Scientist: The target is an LpdD-like chaperone-like domain-containing protein from Methanosarcinaceae: MKTSKTIGRLTLLLEGKEVGSDLLVTLTGGKAHIGAAALAYPDKETGRITASVLSAPGHKEEKIALDGAKTLSKETKKTVLFAAGIHLDDISAEEIEEINKTCAEMVQNCLKNLD

The starting nanobody, numbered sequentially, is: QVQLVESGGGMVQPGGSLRLSCAASGFTFSNYLMSWVRRAPGKGPEWVSTIIDDDGIANYADSVKGRFTISRDNAKNTLYLQMNSLKPEDTALYYCAAEYFDGGYAHWGQGTQVTVSS

Predicted complex (target, then binder):
Amino acid sequence: MKTSKTIGRLTLLLEGKEVGSDLLVTLTGGKAHIGAAALAYPDKETGRITASVLSAPGHKEEKIALDGAKTLSKETKKTVLFAAGIHLDDISAEEIEEINKTCAEMVQNCLKNLD
Amino acid sequence: QVQLVESGGGMVQPGGSLRLSCAASGFTFSNYLMSWVRRAPGKGPEWVSTIIDDDGIANYADSVKGRFTISRDNAKNTLYLQMNSLKPEDTALYYCAAEYFDGGYAHWGQGTQVTVSS
């Protein structure tokens, strides 16, 4: 599945693929790359979401990747690998806030498309 | 208007403890990595710690690891730093900062002074 959202000069692209019963999801924008990835899955004994995150040097997409993986894993009860890479030259504080909000919204809307 | 307001600094003897707080407003706190950065007299900024989420995923500078604990409460839009076993070299102005996905700082506080001396 594939969705996009344009905010000002940036297009964010969310793509999802089934890997058996699990999900692989990417969220990219601007100079697309992989800045961070998170793996999340439901803990069979507690029902809580277990997650871990890896990041590339100098990249901080961990928050976006962790939030995306945990949200999707919690709601789908699947193992989710979520990778994120967003870069925009000369970014403003207003752009940062809007991008963060849009990423969260795109993940929530992704749930509608998975079921 | 974005605000980050630090508090809880003060004077303390070596070996003592302090708990810093940072109250945030004007932005979606839960969407940001939150950091403490300190500036000692005559030195440039030194990163202290970053917390990614409220589940406690965090990183620390080697100089504070095992003594400082970062935490956040997203419901209260508040960042914390528990500082134990304080040393004279921890004397600095401590800033709260919000980091974003591209490795930069979106917002900064004004800082709270911590002074560790006999």
């Amino acid at each position: 599945m594939k969705t996009s959202k344009t905010i000002g000069r940036l297009t964010l692209l969310l793509e999802g693929k089934e890997v058996g019963s699990d999900l692989l999801v990417t969220l990219t924008g601007g100079k697309a790359h992989i800045g961070a990835a998170a793996l999340a899955y439901p803990d069979k004994e507690t029902g809580r979401i277990t997650a871990s995150v890896l990041s590339a040097p100098g990249h901080k997409e961990e928050k976006i990747a962790l939030d995306g993986a945990k949200t999707l894993s919690k709601e789908t009860k699947k193992t989710v690998l979520f990778a994120a890479g967003i870069h925009l030259d000369d970014i403003s504080a207003e752009e940062i806030e809007e991008i963060n909000k849009t990423c969260a919204e795109m993940v929530q809307n992704c749930l509608k498309n998975l079921d | 208007q974005v605000q980050l307001v630090e508090s809880g600094g003060g004077m303390v003897q070596p070996g003592g403890s302090l708990r810093l707080s940072c109250a945030a407003s004007g932005f979606t706190f839960s969407n940001y990595l939150m950091s403490w950065v300190r500036r000692a007299p005559g030195k440039g900024p030194e990163w202290v710690s970053t917390i990614i989420d409220d589940d406690g995923i965090a990183n620390y500078a080697d100089s504070v690891k095992g003594r400082f604990t970062i935490s956040r409460d997203n419901a209260k839009n508040t960042l914390y730093l528990q500082m134990n076993s304080l040393k004279p070299e921890d004397t600095a102005l401590y800033y709260c900062a919000a980091e974003y996905f591209d490795g930069g700082y979106a917002h900064w506080g004004q800082g709270t002074q911590v002074t560790v001396s006999s």

Colleague: Each variant's structure and change in binding are computed predictions, not measurements.

Scientist: What does Y100T do? That CDR3 tyrosine rests against the target's I91 and I96.

Colleague: It comes out behind the starting design in the prediction, so the start remains the parent, the design we build on. The variant has no reliable placement on the target. Threonine is probably too short to cover the two isoleucines as the ring does.

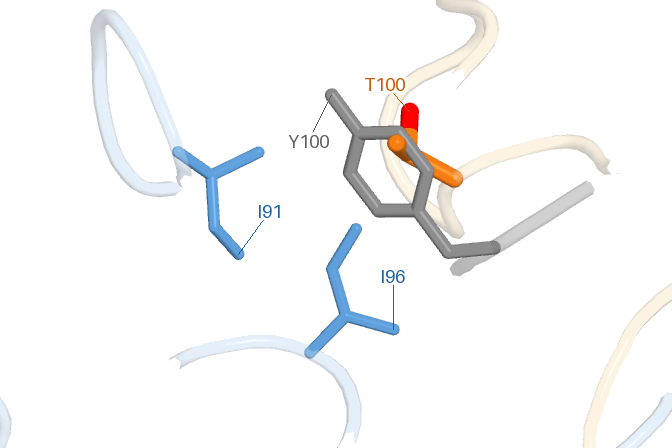
Y100T beside target I91 and I96, with the old side chain gray, the new one orange and target residues blue. These views use one predicted model apiece and draw its polar contacts as dashes; only those that persist from model to model count as bonds in the text.

Scientist: And F101Y next door? The phenylalanine touches target E61, I64, I86, I91, I96 and I99, and its backbone hydrogen-bonds to those of K60 and E61.

Colleague: That falls behind the parent, with an uncertain binding position. Tyrosine adds only a hydroxyl, but burying a polar group among so many isoleucines may be costly.

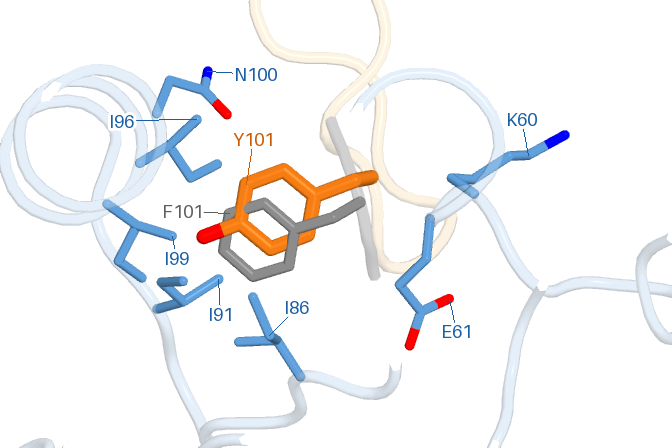
F101Y among target K60, E61, I86, I91, I96 and I99.

Scientist: What about L33A with I57F? In CDR1, L33 contacts target K60 and K63, while I57 in CDR2 contacts target L66.

Colleague: The pair comes out ahead in the prediction and becomes the parent. A33 only grazes K63, while F57 spreads across target A51, V53 and L66. Binder E99 now lies against target K60, and binder D53 gains a salt bridge to K63, though it also nears the target's like-charged D67. The ring's wider hydrophobic coverage plausibly helps, but neither change is tested alone.

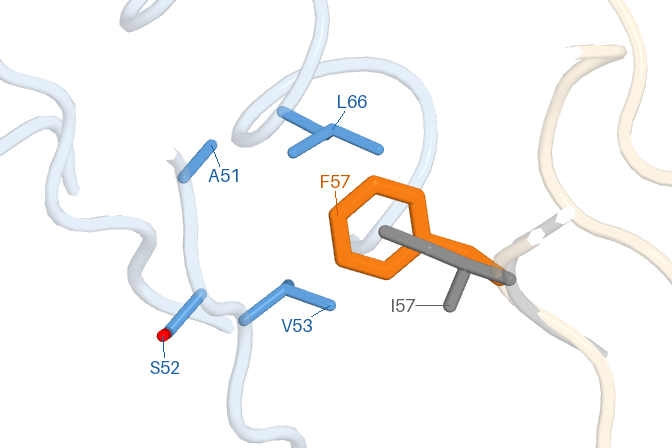
I57F beside target A51, S52, V53 and L66.

Scientist: How does F27P fare? That CDR1 phenylalanine only brushes target E97.

Colleague: It lands far behind, and no dependable complex emerges. So slight a contact doesn't explain that. The ring may support the loop from within, and proline may also distort its backbone.

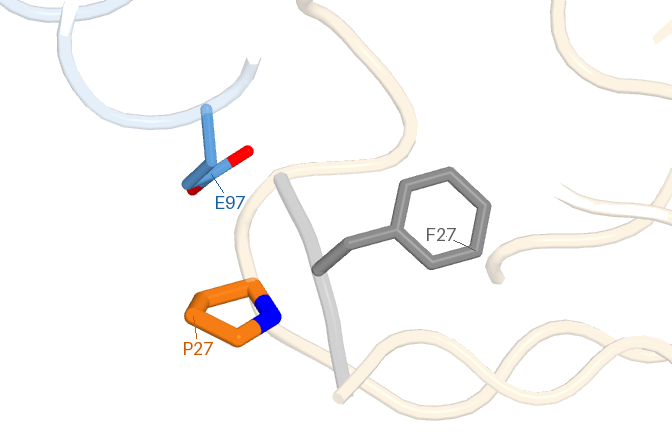
F27P overlaid on the parent's pose, near target E97.

Scientist: Suppose F101Y comes with D102L in CDR3. F101 sits in the target's isoleucine cluster, while D102 touches target H87 and hydrogen-bonds to it and to the backbone of L88.

Colleague: The prediction puts that far behind the parent, without a trustworthy placement. Leucine's side chain cannot make those hydrogen bonds, which may add to the cost of the tyrosine.

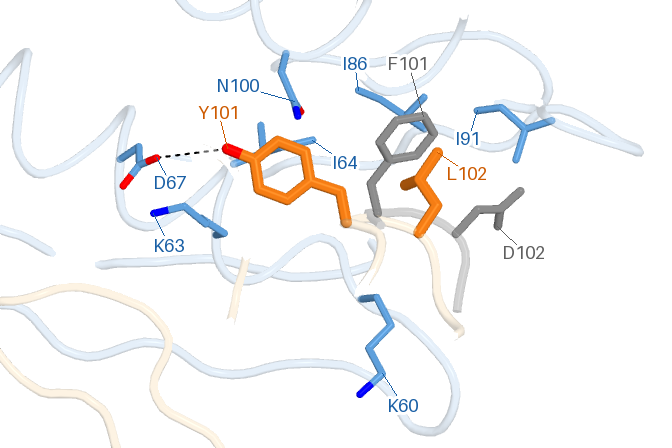
F101Y and D102L with target K60, K63, I64, I86 and I91.

Scientist: What happens with D53R in CDR2? The aspartate forms salt bridges with target K63 and K70, but also sits near D67.

Colleague: It comes out far behind, with its position unresolved. Arginine could in principle pair with D67, but trading two salt bridges for a positive charge beside two lysines probably outweighs that.

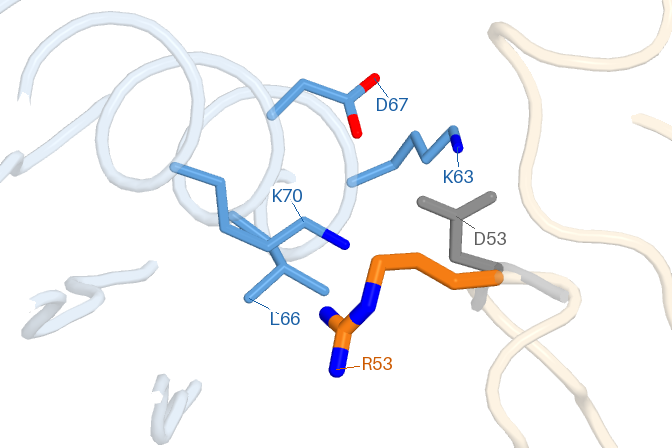
D53R overlaid on the parent's pose, with target K63, L66, D67 and K70.

Scientist: And its neighbor, I52F? The isoleucine lies against target E62, K63 and L66, with a backbone hydrogen bond to K63.

Colleague: This variant trails the parent by a wide margin. There is no reliable complex to inspect, but the space against that target helix may be too tight for a rigid ring.

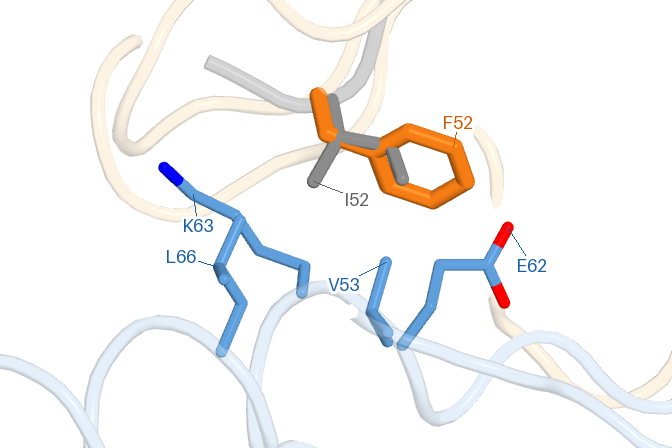
I52F overlaid on the parent's pose, with target V53, E62, K63 and L66.

Scientist: In CDR1, T28 hydrogen-bonds to target E97 through both backbone and side chain. What does T28R do?

Colleague: It comes out about level in the prediction, so the parent stays. Arginine loses those bonds and sits near the target's positive K101. The contacts don't explain why that costs so little, though an exposed, flexible side chain might adapt easily.

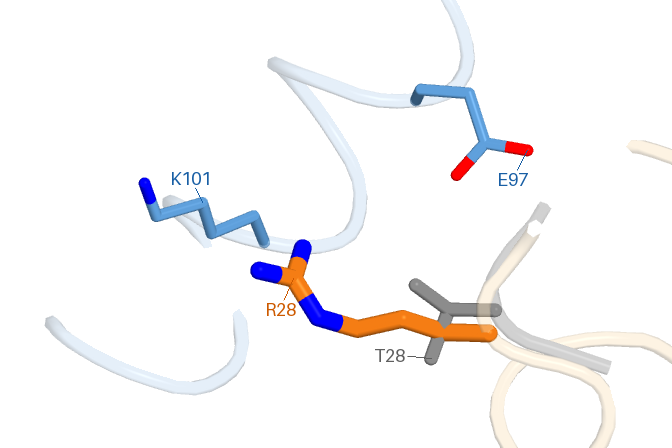
T28R near target E97 and K101.

Scientist: How about Y32R with D102L? Y32 in CDR1 leans on target I96 and hydrogen-bonds to E97, and D102 bonds to target H87 and the L88 backbone.

Colleague: Together they fall far behind, and the nanobody finds no convincing placement. Losing an aromatic contact and polar bonds in two loops at once is a likely cause, but I can't divide the blame.

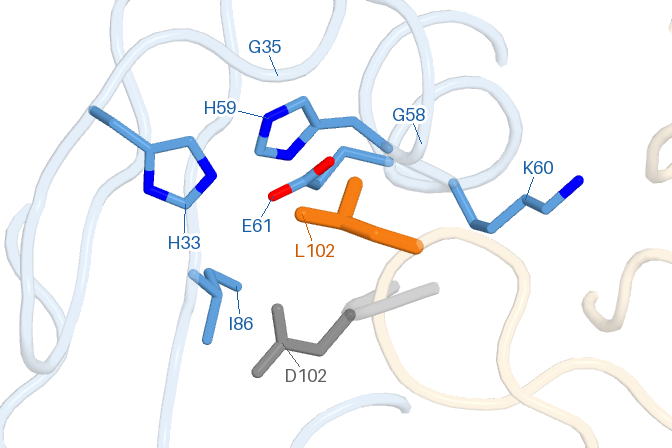
D102L overlaid on the parent's pose, with target G58, H59, K60, E61 and I86.

Scientist: What about two glycines, F27G and A106G? F27 hardly reaches target E97, and A106 in CDR3 touches target I96.

Colleague: That variant is also far behind in the prediction, with no settled binding position. Glycine removes side-chain packing and frees the backbone, so either loop might loosen. Both variants lacking F27 fare badly, which fits a structural role, although A106G could contribute here.

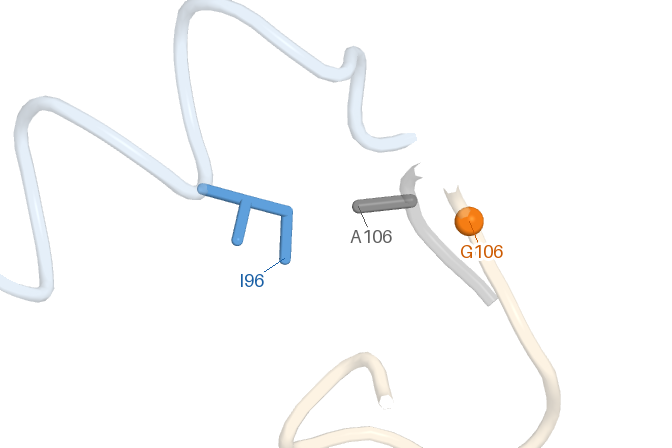
A106G beside target I96.

Scientist: And N31L? That CDR1 asparagine rests against target N100.

Colleague: It comes out far ahead in the prediction and joins L33A and I57F in the new parent. Leucine keeps the N100 contact and adds one with target K101. Lysine has a long hydrocarbon stem beneath its charge, so this polar-looking stretch of helix probably offers a good surface for a nonpolar side chain.

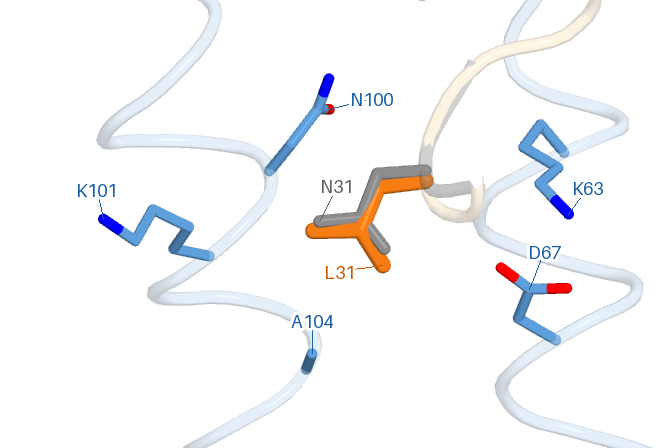
N31L with target K63, D67, N100, K101 and A104.

Scientist: What does F57W do in CDR2, where phenylalanine covers target A51, V53 and L66?

Colleague: It roughly ties with the parent, and F57 stays. Tryptophan touches A51 and L66 but loses V53. Its larger ring may make up for that loss without fitting the patch any better.

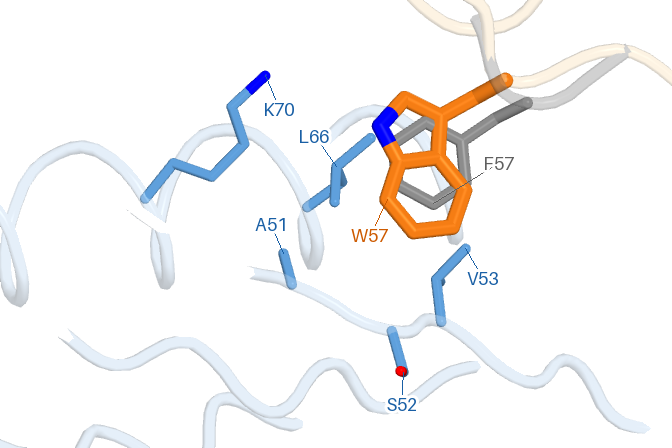
F57W beside target A51, S52, V53, L66 and K70.

Scientist: How do F101Y and D102L fare on this parent, with L31 present? F101 still occupies the target's isoleucine cluster, and D102 touches and hydrogen-bonds to target H87.

Colleague: They come out far behind again, without a reliable placement. The predicted gain in CDR1 apparently cannot offset disturbing these two CDR3 positions together.

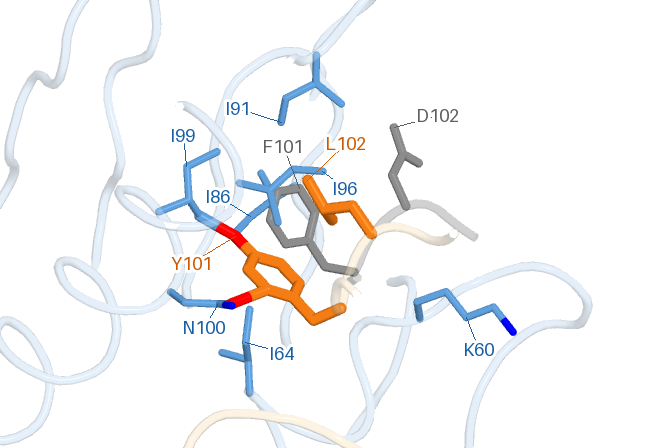
F101Y and D102L among target K60, I64, I86, I91, I96 and I99.

Scientist: What about D54E? That CDR2 aspartate has no consistent contact with the target.

Colleague: The prediction is essentially unchanged, so the parent stands. Glutamate finds no steady partner either. Nearby, binder D53 loses both its salt bridge to target K63 and its unfavorable approach to D67, and those effects may cancel.

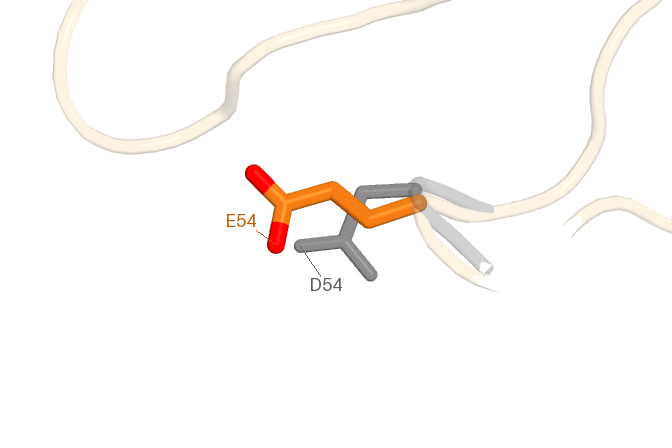
D54E, with no target residue close enough to be drawn.

Scientist: Suppose F57V is paired with F101Y. F57 spans target A51, V53 and L66, and F101 contacts the target's isoleucines, with backbone bonds to K60 and E61.

Colleague: The pair comes out behind the parent. V57 reaches only L66. Y101 keeps the ring's packing, adds target N100 and hydrogen-bonds to the I96 backbone, but loses the backbone bond to E61. Binder D53 now touches L66, giving up its K63 bridge and its closeness to D67. So tyrosine can fit, and the setback may reflect the cost of burying its hydroxyl, reduced coverage at position 57, or both.

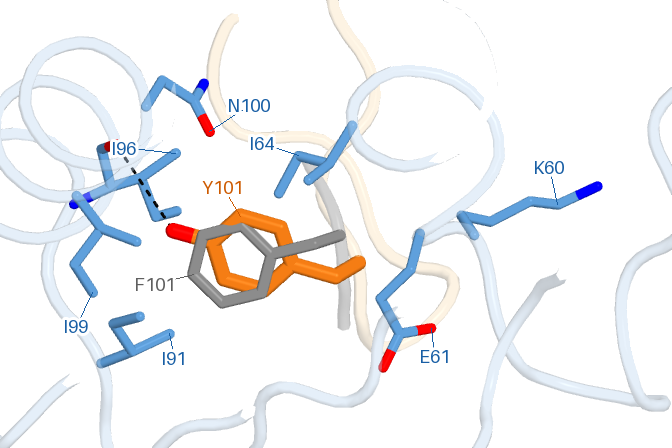
F101Y with target K60, E61, I64, I91, I96, I99 and N100.

Scientist: And F57I with F101Y, replacing the same two rings on the target's L66 patch and isoleucine cluster?

Colleague: The prediction places this behind the parent too. I57 touches only L66, while Y101 retains the packing and the backbone bond to target K60, but not the one to E61. Again the changes can't be separated, though every variant carrying Y101 trails its parent, which suggests the cluster prefers a wholly nonpolar ring.

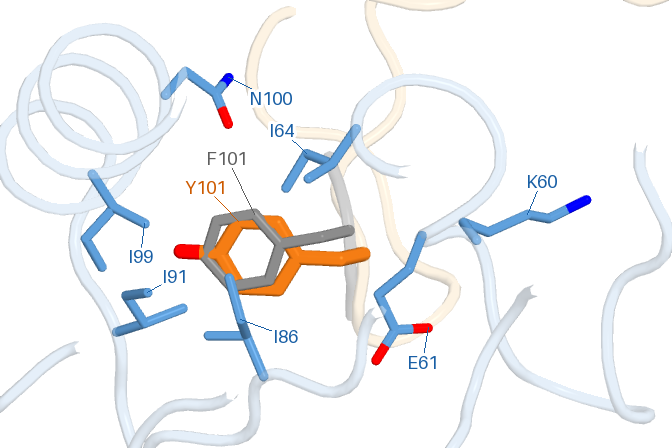
F101Y with target K60, E61, I64, I86, I91, I99 and N100.

Scientist: Which design is best overall?

Colleague: The one carrying N31L, L33A and I57F. It comes out far ahead of the start, with a confidently predicted interface: QVQLVESGGGMVQPGGSLRLSCAASGFTFSLYAMSWVRRAPGKGPEWVSTIIDDDGFANYADSVKGRFTISRDNAKNTLYLQMNSLKPEDTALYYCAAEYFDGGYAHWGQGTQVTVSS

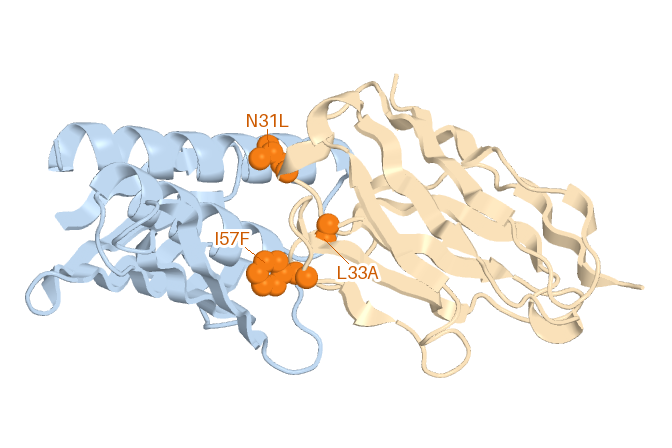
The whole final complex, with the target pale blue, the binder pale orange and side chains that differ from the start as orange spheres.

Scientist: So what does this target want from a binder?

Colleague: The predictions favor hydrophobic contact in three places. In CDR3, F101 fills the target's isoleucine cluster, with Y100 covering I91 and I96. In CDR1, leucine at 31 suits the target helix at N100 and K101, the clearest gain from a single change. In CDR2, an aromatic ring at 57 covers the patch around target L66, though its predicted gain comes together with alanine at 33.

Around these, the favored design keeps I52 against the target's helix, acidic D53 facing target K63 and K70, and D55 paired with K70. Binder Y32 and D102 hydrogen-bond to target E97 and H87 respectively, though neither is changed alone. Binder positions 28 and 54 tolerate the substitutions tried.

The predictions argue against shrinking Y100 to threonine, adding a hydroxyl at 101, putting a bulky ring at 52 or reversing the charge at 53. They also favor keeping F27, which may shape its loop while scarcely meeting the target.